The target is a DUF1801 domain-containing protein from Cytophagales.

Target sequence: MTLQQLHDELRRQLLDIDGMTSQPYVSTTGNTPKGGIEEFKLIGKPFAGLRLTDKFLMLYLMPLHESPNLDAQYGHRLKSVRSGKSCLKITKPEKLDREAVDAILDKGARQWF

Starting binder sequence: HEEEEEEEEEEEKKRLTEQHDALYPRLERLGLESLFWEFANQMSEAKTAKEKRKRLEKHQKFIKEEEEKAKKKKKQ

A model of the two together, with the target as the first chain:
């Protein structure tokens, strides 16, 4: 699996969540990250972000900030790719625990309302 | 000595990242959650503890200034 394939799978999964919309992140400070960030809002509130480069995929999961229970339950499974609480930096797709991500997305979306 | 310095550097980076993560609730209260994408990316790009500390301090200052603006708007 390539980083592009992982990106496409995660993007499709996010957009399949009822109430999810995506848009390019527009920087309010003028410091847009290289390559940009696609922002995913669930019912108008930022839920996740994706940033693909030629070297890594960044996956931002706001449920890890919003729910201490999700962080406590799944955070340890993301240790190998975590770059902060909600930020996952993925250089090799096989290092990402997809079951943990799937659960965070599902449970995070249910609690979002 | 070199091994100890690298371990201290990595522990400092971890501590700075944790302090930065704690900024999220302040941004959320300001309605600026999306800015955290940009701030978190800037932290991940900083390769040394010195660089991470500089960016953390810049973000803390920005948030403090935004909080002061919000207080002034409430009083108007």
């Amino acid at each position: 699996m390539t980083l592009q394939q992982l990106h496409d799978e995660l993007r499709r999964q996010l957009l399949d969540i009822d109430g999810m919309t995506s848009q390019p992140y527009v920087s309010t400070t003028g410091n847009t990250p290289k390559g940009g960030i696609e922002e995913f809002k669930l019912i108008g509130k930022p839920f996740a972000g994706l940033r693909l480069t030629d070297k890594f995929l960044m996956l931002y999961l706001m449920p890890l900030h919003e729910s201490p229970n999700l962080d406590a339950q799944y955070g340890h499974r993301l240790k190998s790719v975590r770059s902060g609480k909600s930020c996952l930096k993925i250089t090799k797709p096989e290092k990402l625990d997809r079951e943990a991500v799937d659960a965070i997305l599902d449970k995070g979306a249910r609690q979002w309302f | 000595h070199e091994e100890e310095e690298e371990e201290e550097e990595e522990e400092e980076k971890k501590r700075l990242t944790e302090q930065h993560d704690a900024l999220y609730p302040r941004l959320e209260r300001l309605g600026l959650e999306s800015l955290f994408w940009e701030f978190a990316n800037q932290m991940s790009e900083a390769k040394t503890a010195k660089e991470k500390r500089k960016r953390l301090e810049k973000h803390q200052k920005f948030i403090k200034e935004e909080e002061e603006k919000a207080k002034k708007k409430k009083k108007q």

Everything said here about binding was judged from computed models of the complex and the scores of their interfaces; nothing was measured at the bench.

## Trial 1: S34F + N41Y + F62L

S34F + N41Y + F62L was expected to weaken binding severely, so the reference remained the starting design. In that reference, S34 on helix 2 sat against the target's Y25 and hydrogen-bonded to its E39. N41, further along the same helix, touched P33 and hydrogen-bonded to R51, while F62 on helix 3 rested on T29. The mutant gave no dependable placement against the target, so its new contacts cannot be read. One plausible factor is that phenylalanine cannot replace serine's side-chain hydrogen bond, but the three mutations were not separated.

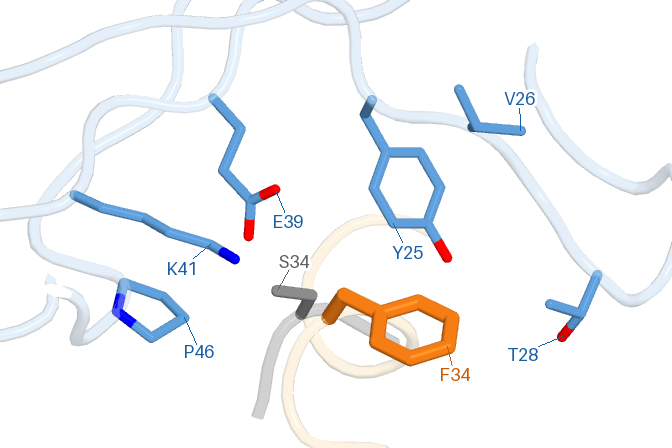
Close-up of S34F, with the old side chain in gray, the new one in orange and target residues including Y25, E39 and P46 in blue. Here and below, any dashes link polar atoms that lie close in one sampled model; the text follows the consensus of the predictions, so the two can differ.

## Trial 2: Y24E + E28A + W37Q

When Y24E + E28A + W37Q was introduced into the reference, binding to the target was predicted to be greatly weakened, and the mutant was dropped. W37, on helix 2, had been the broadest contact in the interface: it lay against the target's Y25, I37, E39, A48, G49, Y60 and M62, and hydrogen-bonded to E39. On helix 1, Y24 covered M62, H65 and E66, with a hydrogen bond to E66, and E28 formed a salt bridge with K45. The model offered no trustworthy replacement contacts. The loss of two aromatic side chains at once probably hurt, though the share of each mutation is unknown.

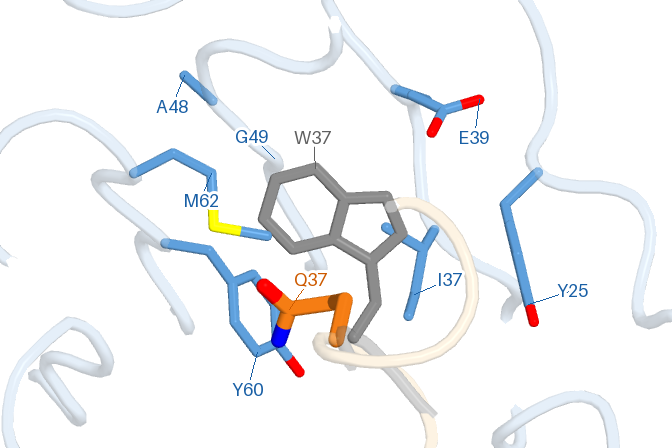
Close-up of W37Q, laid onto the reference's pose, with the target's Y25, I37, E39, A48, G49, Y60 and M62.

## Trial 3: T17N + S44D + E45Y

With T17N + S44D + E45Y in the reference, predicted binding to the target declined sharply, and the reference stayed as it was. E45, on helix 2, had paired its negative charge with the target's R51. Its neighbor S44 only brushed M58 and S83, and T17 on helix 1 only grazed G84. Tyrosine carries no charge to pair with R51, which may be part of the explanation. Since the mutant's position on the target was uncertain, it is unclear what Y45 or D44 would have met instead.

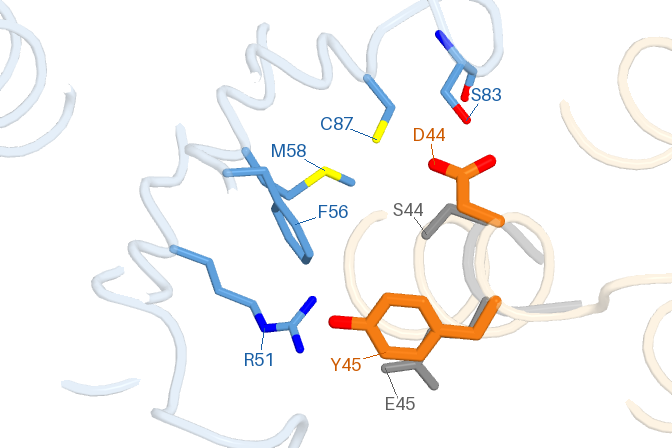
Close-up of E45Y and S44D, laid onto the reference's pose, with target residues including R51, F56, M58 and S83.

## Trial 4: D21E + Y24T + L35Q

D21E + Y24T + L35Q was predicted to render the binder far less sticky toward the target, and it was not carried forward. D21, on helix 1, had touched the target's H65, G84 and K85, and its side chain hydrogen-bonded to the backbone of K85. Y24 had covered M62, H65 and E66. L35, on helix 2, made only light contact with Y25, T28 and T29. The new interface could not be read reliably. Threonine is much smaller than tyrosine and has no ring, so lost coverage at position 24 is a reasonable suspect, but not a proven one.

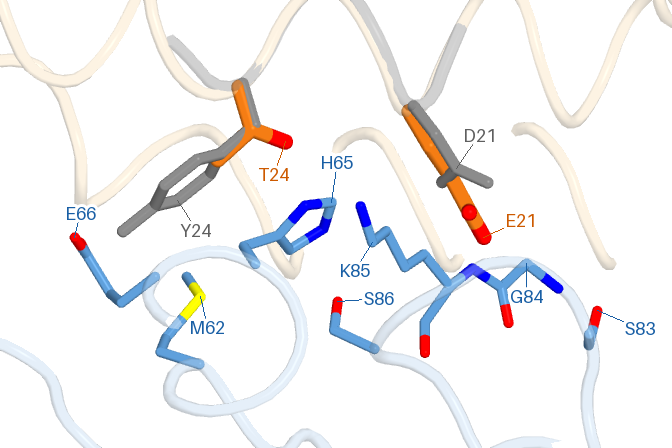
Close-up of D21E and Y24T, laid onto the reference's pose, with target residues including M62, H65, E66 and K85.

## Trial 5: D21E + Y24L + S34W

D21E + Y24L + S34W was expected to weaken binding by a large margin, leaving the reference unchanged. D21E appeared again, this time beside a different replacement for Y24. Leucine is greasy, as part of tyrosine is, but it has no hydroxyl with which to keep the hydrogen bond to the target's E66. On helix 2, S34 had sat beside Y25 and bonded to E39, and tryptophan is far bulkier. Either change could have contributed; with no settled model of the mutant, they cannot be told apart.

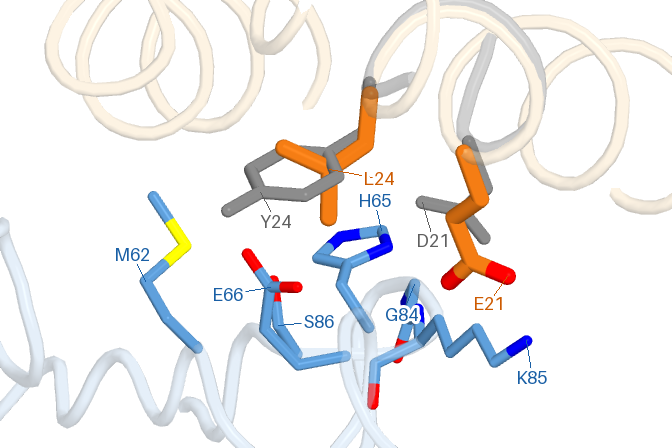
Close-up of D21E and Y24L, laid onto the reference's pose, with target residues including M62, H65, E66 and K85.

## Trial 6: D21Y + E33D + S34G

When D21Y + E33D + S34G was introduced into the reference, binding to the target was predicted to be much weaker, and the mutant was set aside. D21 had been hydrogen-bonded to the backbone of the target's K85. E33, at the start of the helix 2 contacts, lay against P46, and S34 bonded to E39. The model did not show where the new side chains would settle. Glycine has no side chain to offer E39, and tyrosine lacks aspartate's negative charge, so the mutant probably gave up polar contacts at both ends of the interface.

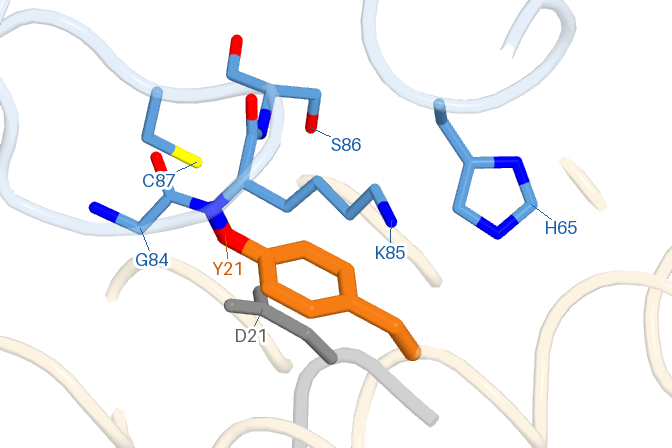
Close-up of D21Y, with the target's H65, G84, K85, S86 and C87.

## Trial 7: E28D + E38D + S44M

With E28D + E38D + S44M in place, predicted binding to the target declined, though not drastically, and the reference was kept. Here the new contacts could be read. D28 kept the salt bridge with the target's K45, with E66 still an unfavorable like charge nearby. On helix 2, E38 had hydrogen-bonded to Y25, S27 and T29 and touched N31; D38 kept the bonds to S27 and T29 but lost the one to Y25 and the contact with N31. M44 gained contact with M58, S83 and K89, while the nearby salt bridge between the binder's E45 and R51 disappeared. Aspartate's shorter side chain may explain the thinner contacts at position 38.

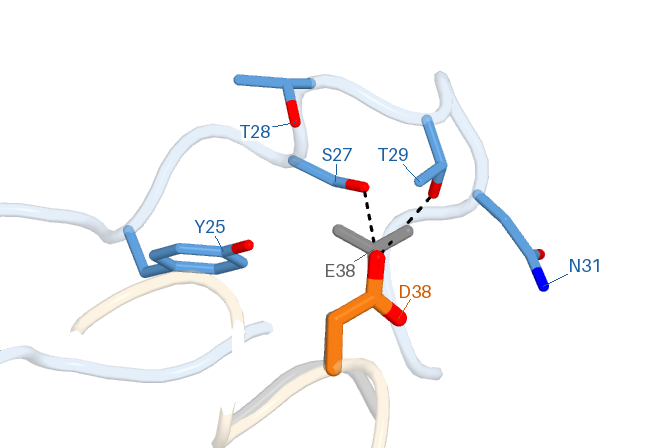
Close-up of E38D, with the target's Y25, S27, T28, T29 and N31.

## Trial 8: T17L + Y24R + L35V

T17L + Y24R + L35V was predicted to make the binder far less sticky toward the target, so it was not adopted. The contacts do not account for this. R24 still touched the target's M62 and H65 and replaced the hydrogen bond to E66 with a salt bridge. L17 gained contact with G84, and V35 with T28. Elsewhere, the binder's A40 met Y60, and N41 met R51 and hydrogen-bonded to Y60; the only listed loss was D21's contact with G84. The mutant is a useful reminder that a longer list of contacts need not mean a better predicted binder.

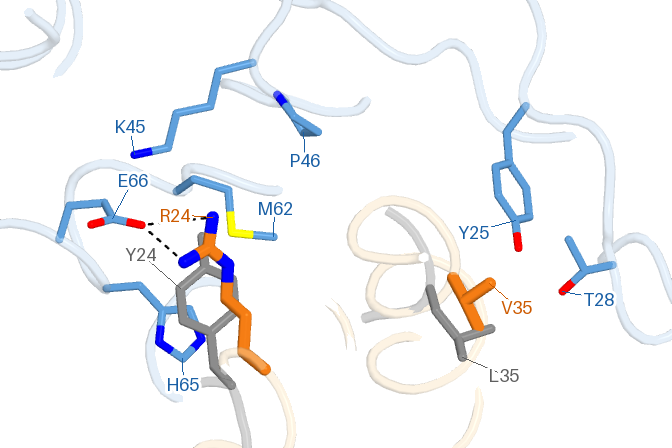
Close-up of Y24R and L35V, with target residues including Y25, T28, M62, H65 and E66.

## Trial 9: Y24F + W37L + N41Q

Y24F + W37L + N41Q was expected to weaken binding heavily, and the reference did not change. Y24F was the most conservative replacement yet at that position: it kept the ring and removed only the hydroxyl, and with it the means to hydrogen-bond to the target's E66. W37L kept a greasy side chain but lost the aromatic surface that had spread from Y25 to M62. N41Q kept the amide on a longer chain, near P33 and R51. No dependable new contacts emerged. The smaller side chain at position 37 may have left that region poorly filled, but the trial does not isolate it.

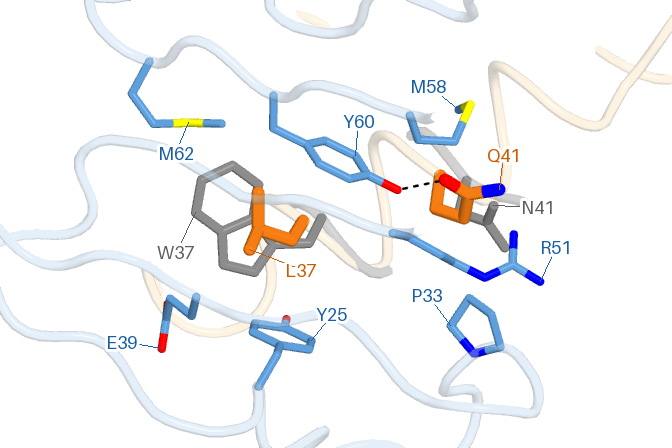
Close-up of W37L and N41Q, with target residues including Y25, P33, E39, R51 and Y60.

## Trial 10: E28K + F36N + E45M

When E28K + F36N + E45M was introduced into the reference, binding to the target was predicted to improve, and this mutant became the new reference. K28 exchanged one salt bridge for another: E28 had paired with the target's K45, whereas K28 paired with E66 and now had K45 as its like-charged neighbor. F36, on helix 2, had lain against M62 and H65; N36 gave up both and hydrogen-bonded to S86. M45 lost the salt bridge to R51 but rested on F56, a natural match between greasy side chains. A40 also came to touch Y60, and S44 hydrogen-bonded to S83. The gain belongs to the set, since no mutation was tested alone.

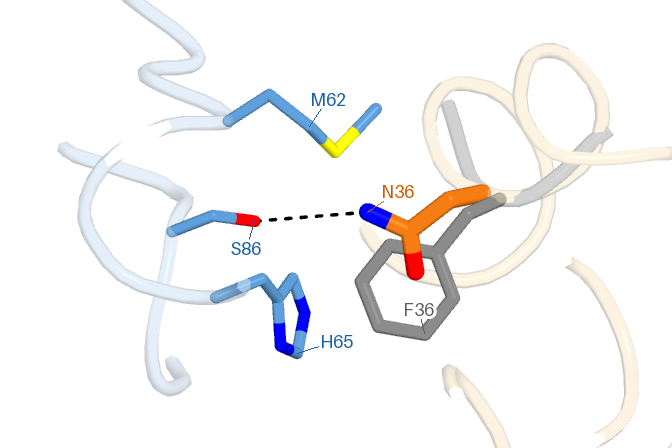
Close-up of F36N, with the target's M62, H65 and S86.

## Trial 11: E33T + W37Y + M43N

With E33T + W37Y + M43N added to the reference, predicted binding to the target improved again, and the mutant was carried forward as the reference. Y37 stayed against the target's Y25, I37, E39, A48, Y60 and M62, exchanging contact with P46 for contact with G49. Its side chain hydrogen-bonded to the backbone of A48, where W37 had bonded to E39. T33 only skimmed P46 and M62, much as E33 had in this reference, and N43 merely brushed S83. N36 now also touched M62 and M45 reached M58, while Y24 lost M62. Tyrosine probably suited this pocket because it remains aromatic and carries a polar hydroxyl, though the credit is shared.

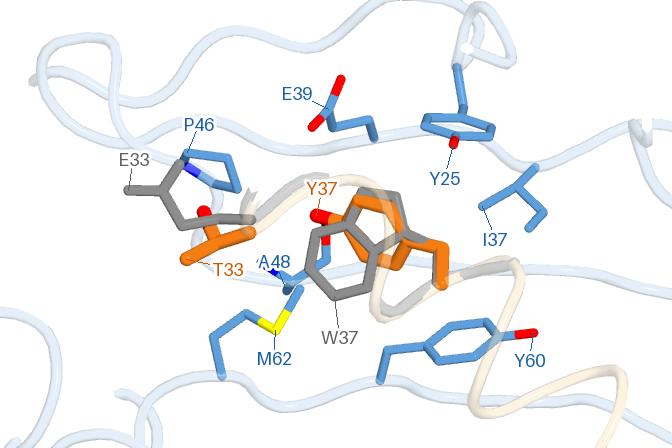
Close-up of W37Y and E33T, with target residues including Y25, E39, P46, A48, Y60 and M62.

## Trial 12: N36F + F62E + E66L

N36F + F62E + E66L was predicted to render the binder less sticky toward the target, and the reference was retained. N36F restored the starting residue in the new background. F36 touched the target's H65 but lost contact with M62 and the hydrogen bond to S86, which phenylalanine's side chain cannot make. On helix 3, E62 no longer held onto T29, while the binder's residue 66 had no steady target contact before or after. Y24 regained M62 and Y37 bonded to E39, but M45 lost M58. The losses at positions 36 and 62 may both have mattered.

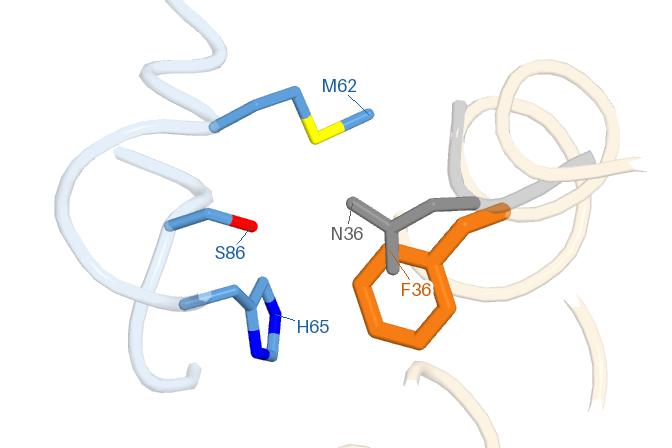
Close-up of N36F, with the target's M62, H65 and S86.

## Trial 13: E51K + F62E + K75Q

E51K + F62E + K75Q was expected to weaken binding drastically, so it was rejected. All three positions lie on helix 3, and only F62 had steadily touched the target, at T29. Glutamate there replaces a greasy ring with a charge, a likely handicap. Still, F62E had also been present in the milder decline of the previous trial, so it does not readily explain the size of this one. E51 and K75 had no steady target contacts to lose, and the mutant's own contacts could not be trusted. The cause remains open.

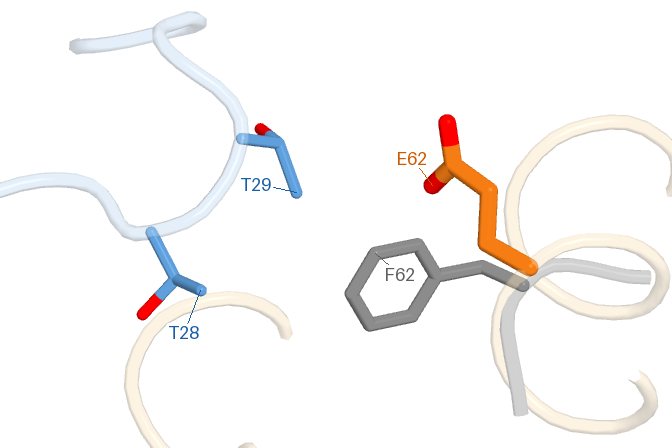
Close-up of F62E, laid onto the reference's pose, with the target's T28 and T29.

## Trial 14: Y24W + Y37E + Q42E

When Y24W + Y37E + Q42E was introduced into the reference, binding to the target was predicted to be greatly weakened, and the reference stood. Y37 had filled the central patch among the target's Y25, I37, A48, Y60 and M62, with E39 alongside. Glutamate brings a negative charge into these largely greasy surroundings and close to the negative E39, which is the likeliest problem. Y24W kept an aromatic ring beside H65 and E66, and Q42 had only brushed N31. With no reliable new arrangement, neither can be cleared or blamed.

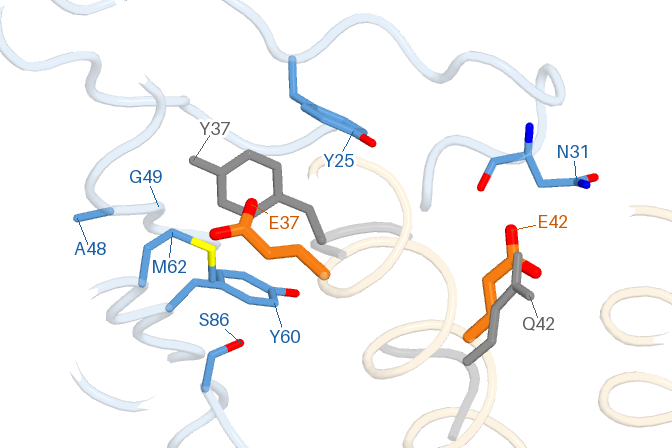
Close-up of Y37E and Q42E, with target residues including Y25, N31, A48, Y60 and M62.

## Trial 15: K28R + S34T + Q42E

With K28R + S34T + Q42E in the reference, predicted binding to the target declined, and the mutant was not kept. R28 preserved the salt bridge with the target's E66, as expected from its positive charge. T34 still touched Y25 and added P46, but no longer hydrogen-bonded to E39. E42 lost the light touch on N31, and M45 lost M58. Threonine does have a hydroxyl, so the missing bond may reflect its extra bulk rather than its polarity; that is only an inference.

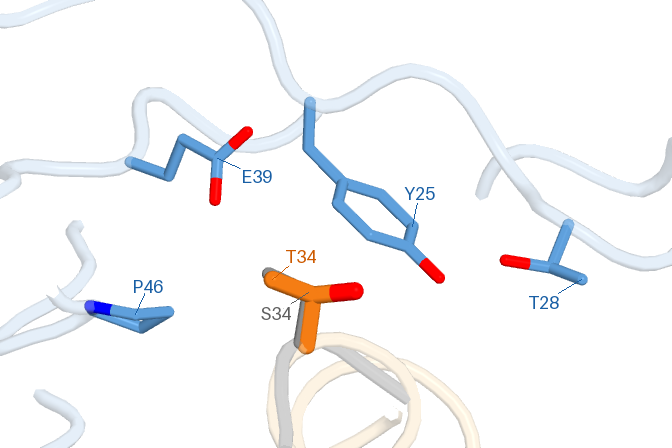
Close-up of S34T, with the target's Y25, T28, E39 and P46.

## Trial 16: L35Q + N43R + F62M

L35Q + N43R + F62M was predicted to make the binder much less sticky toward the target, leaving the reference in place. Several local contacts looked favorable: Q35 hydrogen-bonded to the target's Y25 and T28, R43's side chain bonded to the backbone of S83, and the binder's M62 still rested on T29. Y37 also bonded to E39. Against these, Y37 lost G49, S44 lost its hydrogen bond to S83, and M45 lost M58. These losses point in the right direction but do not clearly explain so large a drop.

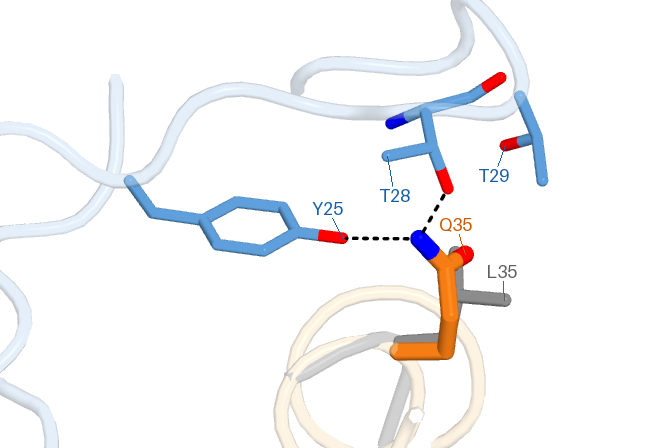
Close-up of L35Q, with the target's Y25, T28 and T29.

## Trial 17: Y37G + E38F + A40R

Y37G + E38F + A40R was expected to weaken binding very strongly, and it was discarded. The mutations struck three neighboring contact positions on helix 2. Glycine removed the whole side chain that had filled the patch from the target's Y25 to M62. Phenylalanine cannot make the side-chain hydrogen bonds that E38 had made to Y25, S27 and T29. Arginine put a long, charged chain where small A40 had touched Y60. Any of these could be costly, and without a settled model their effects cannot be ranked.

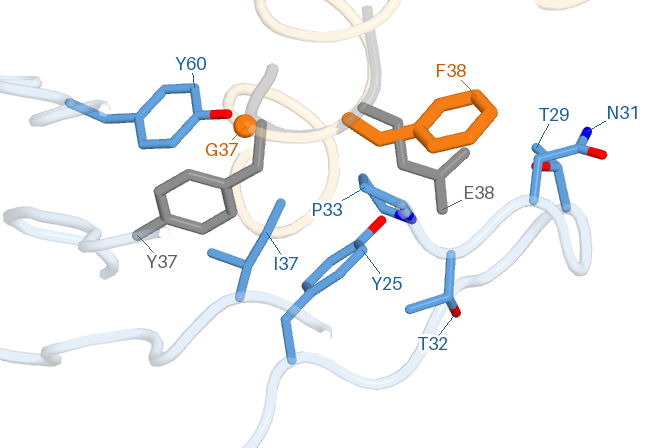
Close-up of Y37G and E38F, laid onto the reference's pose, with target residues including Y25, T29, N31, I37 and Y60.

## Trial 18: L35F + N36V + S44A

When L35F + N36V + S44A was introduced into the reference, binding to the target was predicted to weaken, and the reference was unchanged. F35 gained contact with the target's T29. V36 still touched M62 but lost the hydrogen bond to S86, and A44 lost the one to S83 while lightly brushing M58, S83, C87 and K89. Neither valine nor alanine has a polar side chain, so the loss of both hydrogen bonds is a sensible explanation, although the three mutations came together.

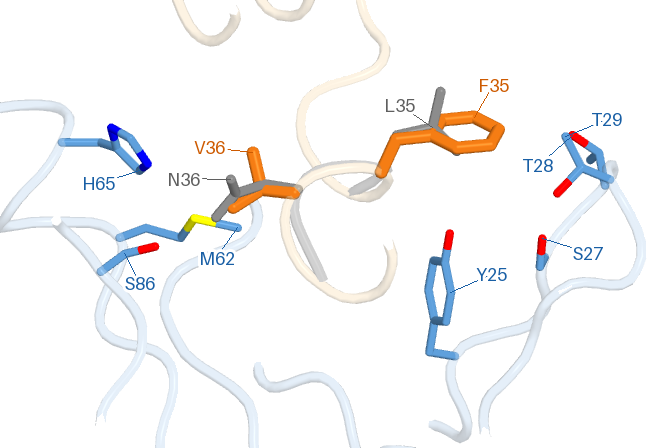
Close-up of N36V and L35F, with target residues including Y25, T28, T29, M62 and S86.

## The best design

The overall best was the mutant from Trial 11, which carries E28K + E33T + F36N + W37Y + M43N + E45M relative to the start. It is predicted to bind far better than the starting design.

Final binder sequence: HEEEEEEEEEEEKKRLTEQHDALYPRLKRLGLTSLNYEFANQNSMAKTAKEKRKRLEKHQKFIKEEEEKAKKKKKQ

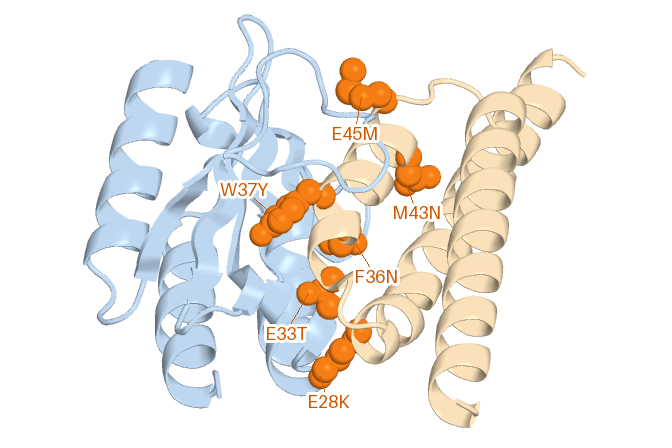
The whole final complex, with the target in pale blue, the binder in pale orange and the side chains that differ from the start as orange spheres.

## What this target wants from a binder

The predictions favor a broad aromatic side chain at position 37, set among the target's Y25, I37, A48, Y60 and M62. Tryptophan served there and tyrosine was part of a better set, whereas glutamine, leucine, glutamate and glycine all appeared in mutants with large losses. Position 24 also seems best left as tyrosine, beside H65 and E66; every replacement tried came in a losing set, even phenylalanine and tryptophan.

Around this center, the predictions favor polar side chains of the right size. Asparagine at 36 can reach S86, and both phenylalanine and valine there accompanied declines. Serine at 34 pairs with E39, serine at 44 with S83, glutamate at 38 with the loop around Y25, S27 and T29, asparagine at 41 with R51, and aspartate at 21 with the backbone of K85. No substitute tried at these five positions was in a winning set.

At the edges, lysine at 28 can pair with E66 and methionine at 45 can rest on F56 and M58; both arrived in a winning set, so their separate worth is unproven. Phenylalanine at 62 is favored against T29, and alanine at 40 fits beside Y60.

The things to avoid are charge or lost bulk at 37, greasy replacements for the polar residues at 36 and 38, and the assumption that added contacts guarantee a gain. Because the mutations were always tested in groups, these are preferences to test one at a time, not settled rules.